# Reading a minibinder's interface with an acetyltransferase

The starting design is a helical minibinder of 78 residues, and its target is an acetyltransferase.

Target sequence: MLNGQYYNAFDQELLKDREIAKQLCKKLNNLEDGSQLERVKIIKTLLQTDQECWIESPFRCDYGYNIEIGDNFYANFGCVILDCNKVKIGDNVKFGPNVQVYTATHPTDVTDRIAGKEMAYPIEIGDNVWIGGSSIILPGVTIGKNTTIGAGSIVTKDIPDNVVAVGNPCRVIKEIN

Starting binder sequence: GGEFLEELMRLDPGVNETDQEKWFLANFLVNMESAEPGDREARARKILSNPNKRERLGAIAARADPELASLFEAFVRQ

Predicted structure:
């Protein structure tokens, strides 16, 4: 799965993995206020990490273990990471509310799509990136370090280091020195 | 050094702390709990090699209790 262009979503091992992640997300999303220790325990189990992080609820992902975070990751409420392939997140990354990260896609060819073919391409988000709320990151995108993605953006292509980019499709509008 | 970590692990998280301090402390304590007891000190020192995290834990200890603050200072000195 990590290096493949083809992704079999009906593989029995992957179905079990997604069910585990679903139950962890459900548990995370039903925590009472003041459950800081339990929230962090669930997140670290889901992502298989000891990195410092905080994820607000609700949150969903497909597997958890394909999400690799750096230090000090923060995600506001409503985020979704479809980690059918690797999502590599650097240090000090912040997600605004309802940020959507999609590694998975389907063919535009109707026959292939009806046959259930699916692909997943890795996503990389560099250090110190801030992704504004309600932005969508599409499969195979790399966002360079120190970059800000403006709220509501649809990121269809790689974005360089040290910029502000916004829009649908997302375009560079300013350099950050 | 294990005296500091033992006392820290008894702390009631969330009292008189900012959100960022609550998040940091929760992460730190979970990392200590998940480590084998003999590995806890090394893991703590690796985390606290980051000056900002060391300062943050120091502020938490100082706000909680002067005795905990003294244990923290002894822990980081070594």

Binder helix 2 supplies most of the interface. Its A26, L29 and V30 rest against a target helix bearing Q36, L37, V40, K41 and K44, while its W23 lies on target W54 and Y74. Binder N27 and N31 hydrogen-bond to target K44 and nearby backbone, and binder E33 pairs with target K41. From helix 4, binder K53 forms salt bridges with target E52 and D71, and binder R56 with target E52.

All structures and binding outcomes here are computed, not measured, and may be mistaken. Mutations always refer to the binder, and each candidate is made from the best design so far.

## Helix 2 and the charges around it

Q: I need a binder at least as good as the starting design. Does E21->Q/W23->R/R43->K clear that bar?

A: Yes, it is predicted to surpass it. R23 gives up tryptophan's contact with target Y74, but still lies on target W54 and adds a salt bridge to target E56. In helix 3, K43 pairs with target D50, which R43 did not steadily reach. Position 21 makes no lasting contact either way. The new charge pairs plausibly help, though neither is tested alone. All three mutations are carried forward.

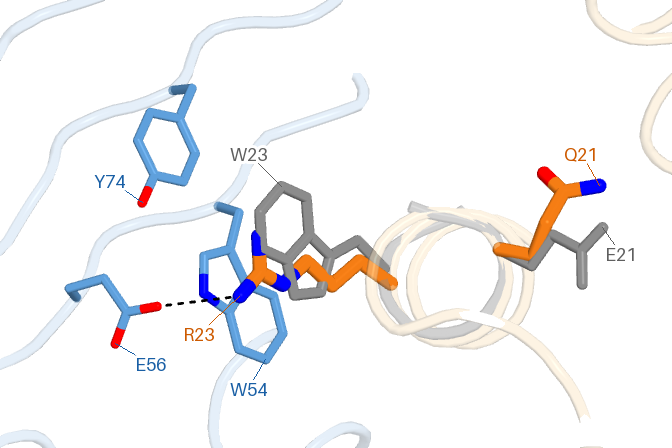
W23->R and E21->Q with target W54, E56 and Y74; close-ups show old side chains in gray, new ones in orange and target residues in blue. Dashes in these pictures mark polar contacts in a single prediction; a bond that most other predictions lack is treated as absent in the text.

Q: Which direction does predicted affinity move with V30->A/S34->I/K53->Y?

A: Downward. The smaller A30 reaches target K44 but loses target L37, as do binder A26 and L29. Y53 replaces salt bridges to target E52 and D71 with hydrogen bonds and packing. I34, which previously only grazed target D50 as serine, leans on target K44, apparently too little to offset the lost hydrophobic contact and charge.

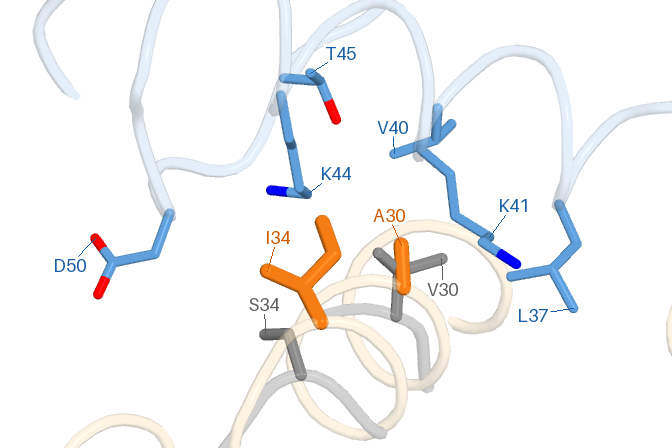
V30->A and S34->I with target L37, V40, K41, K44 and D50.

Q: Would R23->Y/F24->R/E33->Q outcompete the best design so far?

A: No, it is predicted to lose. Y23 touches target W54 and Y74, but only hydrogen-bonds to target E56. Q33 drops the salt bridge to target K41. R24 gains one to target E52, while binder K53 and R56 lose theirs, so the new arginine may simply displace existing partners.

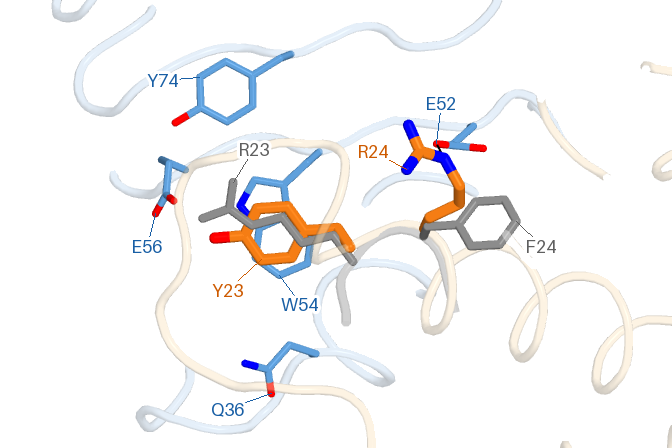
R23->Y and F24->R with target E52, W54, E56 and Y74.

Q: Does N31->Y/K43->N/K53->S at least match the best design so far?

A: No, it falls far short in the prediction. No reliable bound arrangement emerges, so the new contacts are unknown. The replaced residues had bonded to target K44, D50, E52 and D71, and disturbing so many polar links together may be too much.

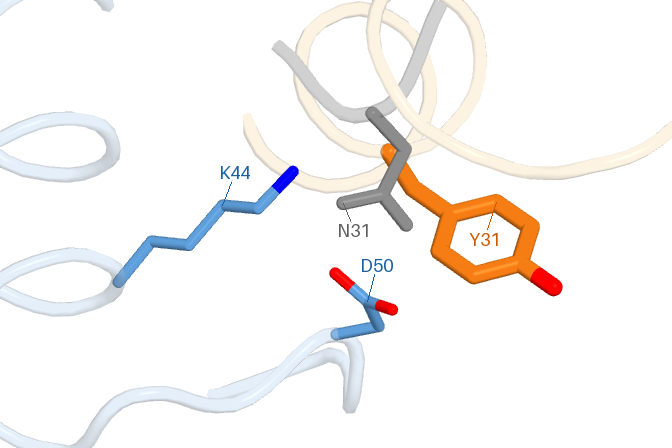
N31->Y with target K44 and D50.

Q: Which way does A26->R shift the computed affinity?

A: Sharply downward. Like alanine, R26 contacts target Q36 and L37, but binder N27 loses target V40 and binder L29 loses target L37. Although binder R23 picks up target Y74, the long, charged side chain probably keeps the two helices from fitting closely.

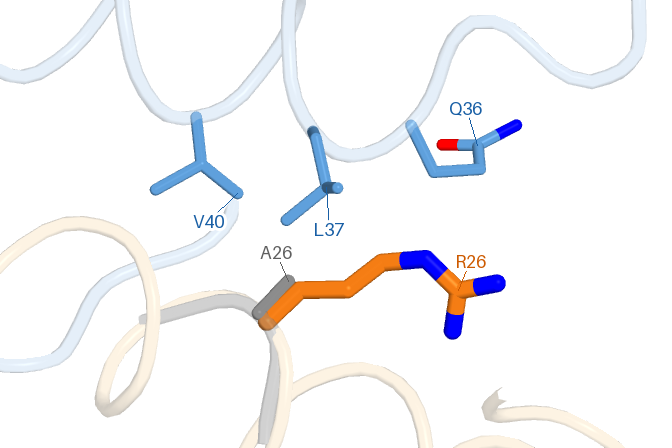
A26->R with target Q36, L37 and V40.

## Helix 1 and the main binding face

Q: Would L8->V beat the best design so far in competition for the target?

A: Probably not; the prediction has them evenly matched. Neither side chain at this helix 1 position holds a contact with the target, which fits the lack of effect. L8 stays.

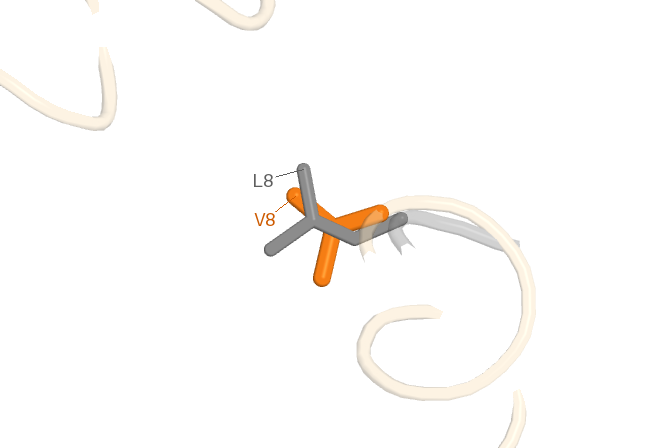
L8->V, with no target residue near enough to draw.

Q: Is F24->W/E33->G/K53->F at least as good as the best design so far?

A: No, it is predicted to be far worse. W24 presses more fully on target E52, but G33 loses the pairing with target K41, and F53 merely brushes target E52 and D71. An aromatic ring cannot replace lysine's charge, and glycine may also destabilize helix 2.

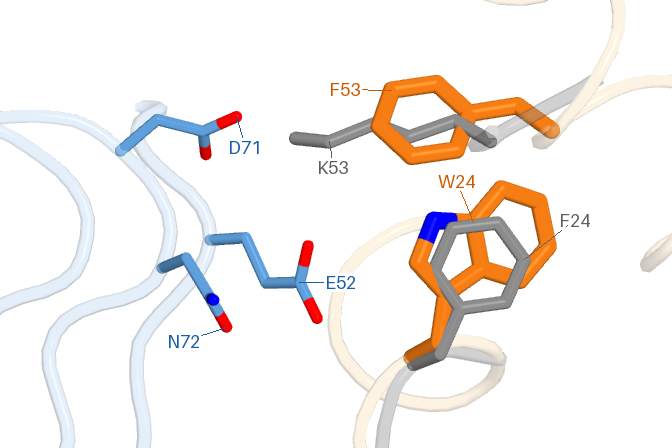
K53->F and F24->W with target E52, D71 and N72.

Q: Where does predicted affinity go with R23->K?

A: Nowhere much. Lysine keeps both the packing on target W54 and the salt bridge to target E56, and binder F24 settles closer to target E52. Either long, positive side chain seems to serve. R23 is retained.

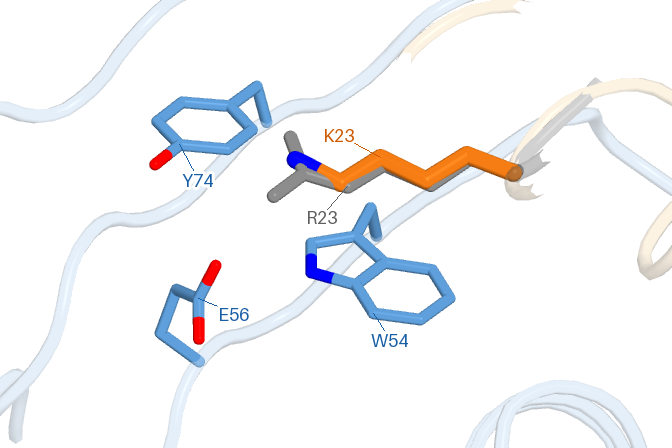
R23->K with target W54, E56 and Y74.

Q: Would N31->Q win the target from the best design so far?

A: No, it would be expected to lose. Glutamine still bonds to the backbone of target D50, but loses the packing there and the hydrogen bond to target K44. Binder K43 also lets go of target D50. One extra methylene appears to upset a network sized for asparagine.

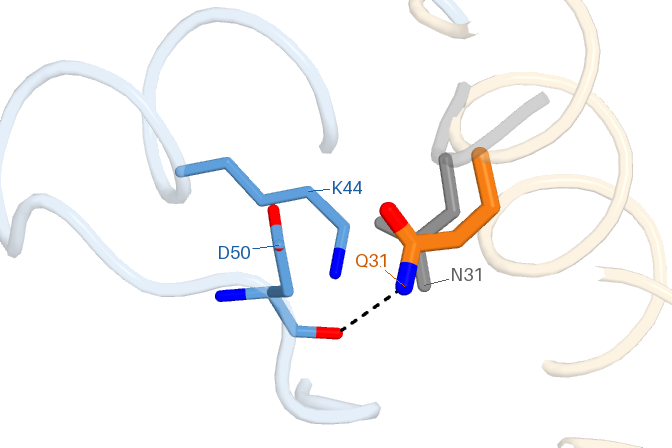
N31->Q with target K44 and D50.

Q: Does R23->A/N27->Y/V30->L measure up to the best design so far?

A: No, it is predicted to miss by a wide margin. The complex cannot be placed with confidence. Alanine lacks arginine's reach and charge, while tyrosine and leucine add bulk where N27 and V30 met target V40. Crowding is plausible, but the blame cannot be divided.

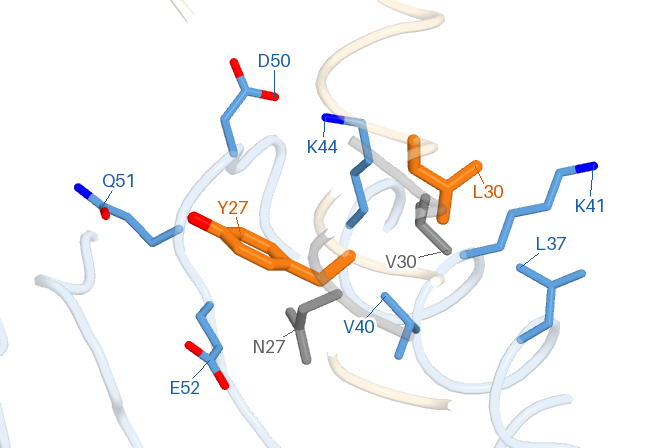
N27->Y and V30->L with target L37, V40, K41, K44 and E52.

## Around target E52

Q: Which direction does modelled affinity take with F24->L/K43->S/K53->M?

A: Steeply downward. S43 no longer reaches target D50. M53, similar to lysine in shape but uncharged, loses both salt bridges and only skims target E52, as position 24 does before and after. The pattern suggests that this acidic patch favors positive partners.

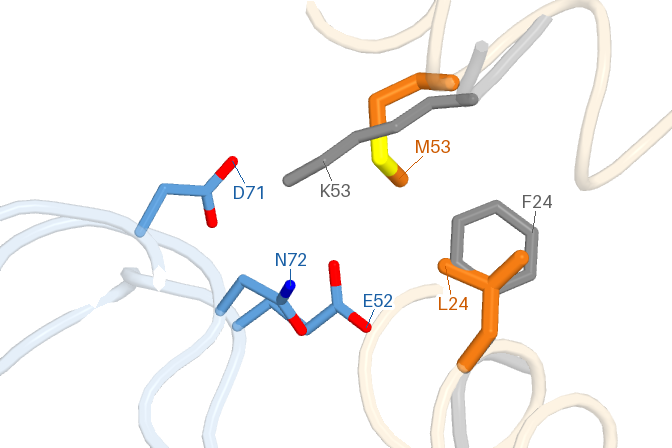
K53->M and F24->L with target E52, D71 and N72.

Q: Would R56->Y outcompete the best design so far?

A: No, the prediction has it losing. Arginine forms a salt bridge with target E52, whereas tyrosine finds no stable contact. As a lone mutation, this is more direct evidence that the charge pair matters.

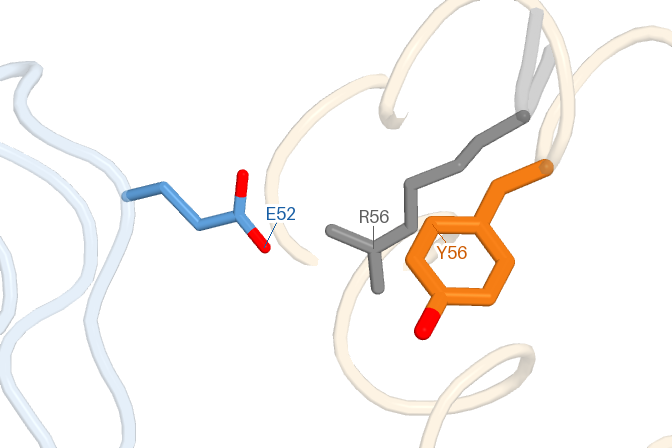
R56->Y with target E52.

Q: Does F24->L by itself keep pace with the best design so far?

A: No, it falls short in the prediction. Both side chains only graze target E52, so direct contacts explain little. Binder A26 loses target L37 while binder R23 gains target Y74, hinting that phenylalanine helps position the helix.

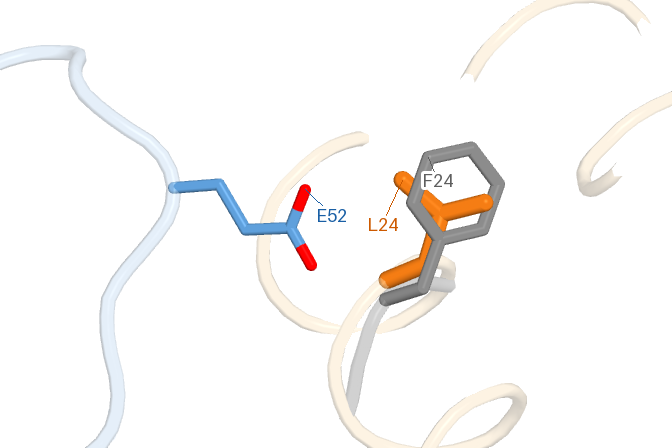
F24->L with target E52.

Q: Which way does Q20->E move predicted affinity?

A: It stays about level. Q20, in helix 2, has no lasting contact, while E20 puts a negative charge near target E52. Any repulsion seems mild or offset, perhaps by binder F24 packing more closely on that residue. The mutation is not adopted here.

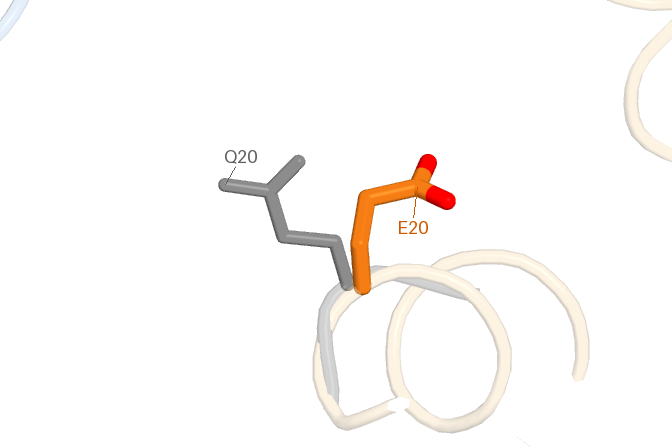
Q20->E, with no target residue near enough to draw.

## The loop before helix 2, and the central contacts

Q: Would G14->S/Q20->E/S70->R outcompete the best design so far?

A: Yes, it is expected to. In the loop, S14 lightly touches target G34 and Q36, where glycine had no steady contact, and binder N27 gains a backbone hydrogen bond to target K44. E20 again sits near target E52, and position 70 in helix 5 remains out of contact. Since Q20->E alone changes little, the gain probably involves one or both other mutations. All three are carried forward.

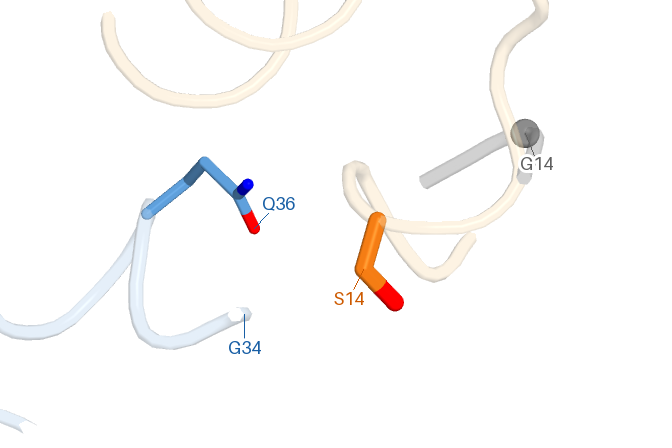
G14->S with target G34 and Q36, the old binder laid onto the new pose.

Q: Does N16->M reach the standard of the best design so far?

A: Yes, and it is predicted to exceed it. Neither residue at this loop position keeps a contact with the target, so the contacts do not explain the gain. M16 is kept.

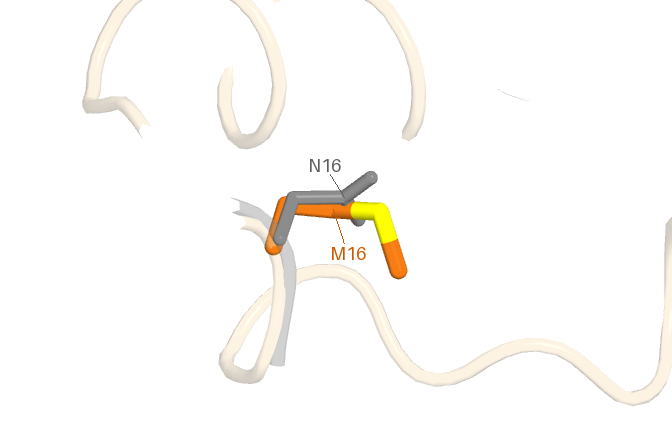
N16->M, with no target residue near enough to draw.

Q: Which direction does computed affinity move with N27->W/K53->H/R56->N?

A: Far downward. W27 still touches target V40 and E52 and bonds to the backbone of target D50 and Q51, but abandons asparagine's bonds to target K44 and C53. Binder N31 loses its hydrogen bonds too. H53 offers target E52 and D71 only hydrogen bonds, and N56 loses its hold on target E52. Extra bulk and lost charge could both contribute.

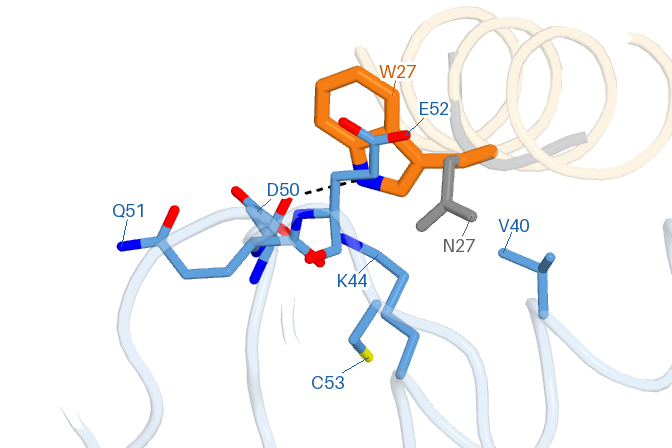
N27->W with target V40, K44, D50, Q51, E52 and C53.

## What the target asks of a binder

The best design overall carries G14->S/N16->M/Q20->E/E21->Q/W23->R/R43->K/S70->R. It is predicted to bind far better than the start, with a confidently modelled interface.

Final binder sequence: GGEFLEELMRLDPSVMETDEQKRFLANFLVNMESAEPGDREAKARKILSNPNKRERLGAIAARADPELARLFEAFVRQ

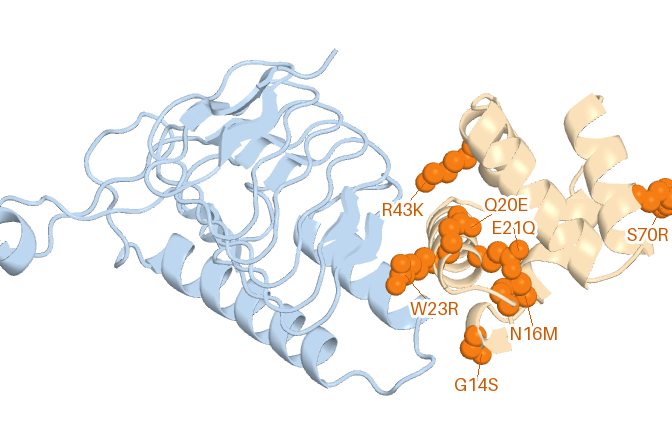
The final complex, with the target pale blue, the binder pale orange and side chains that differ from the start as orange spheres.

The predictions favor a close hydrophobic fit against target L37 and V40, with a small residue at binder position 26 supported by L29 and V30. Beside it, they favor the short amides of binder N27 and N31 for bonding to target K44 and nearby backbone, and phenylalanine over leucine at binder position 24.

Around this center they favor complementary charges: arginine or lysine at binder position 23 for target W54 and E56, binder K43 for target D50, binder K53 and R56 for target E52 and D71, and binder E33 for target K41. They also favor methionine at binder position 16, for reasons the contacts leave open.

The predictions argue against adding bulk at binder positions 26, 27 and 31, and against trading salt bridges for neutral side chains. That evidence is clearest at binder positions 26, 31 and 56, since positions 27, 30, 33, 43 and 53 change only alongside other mutations.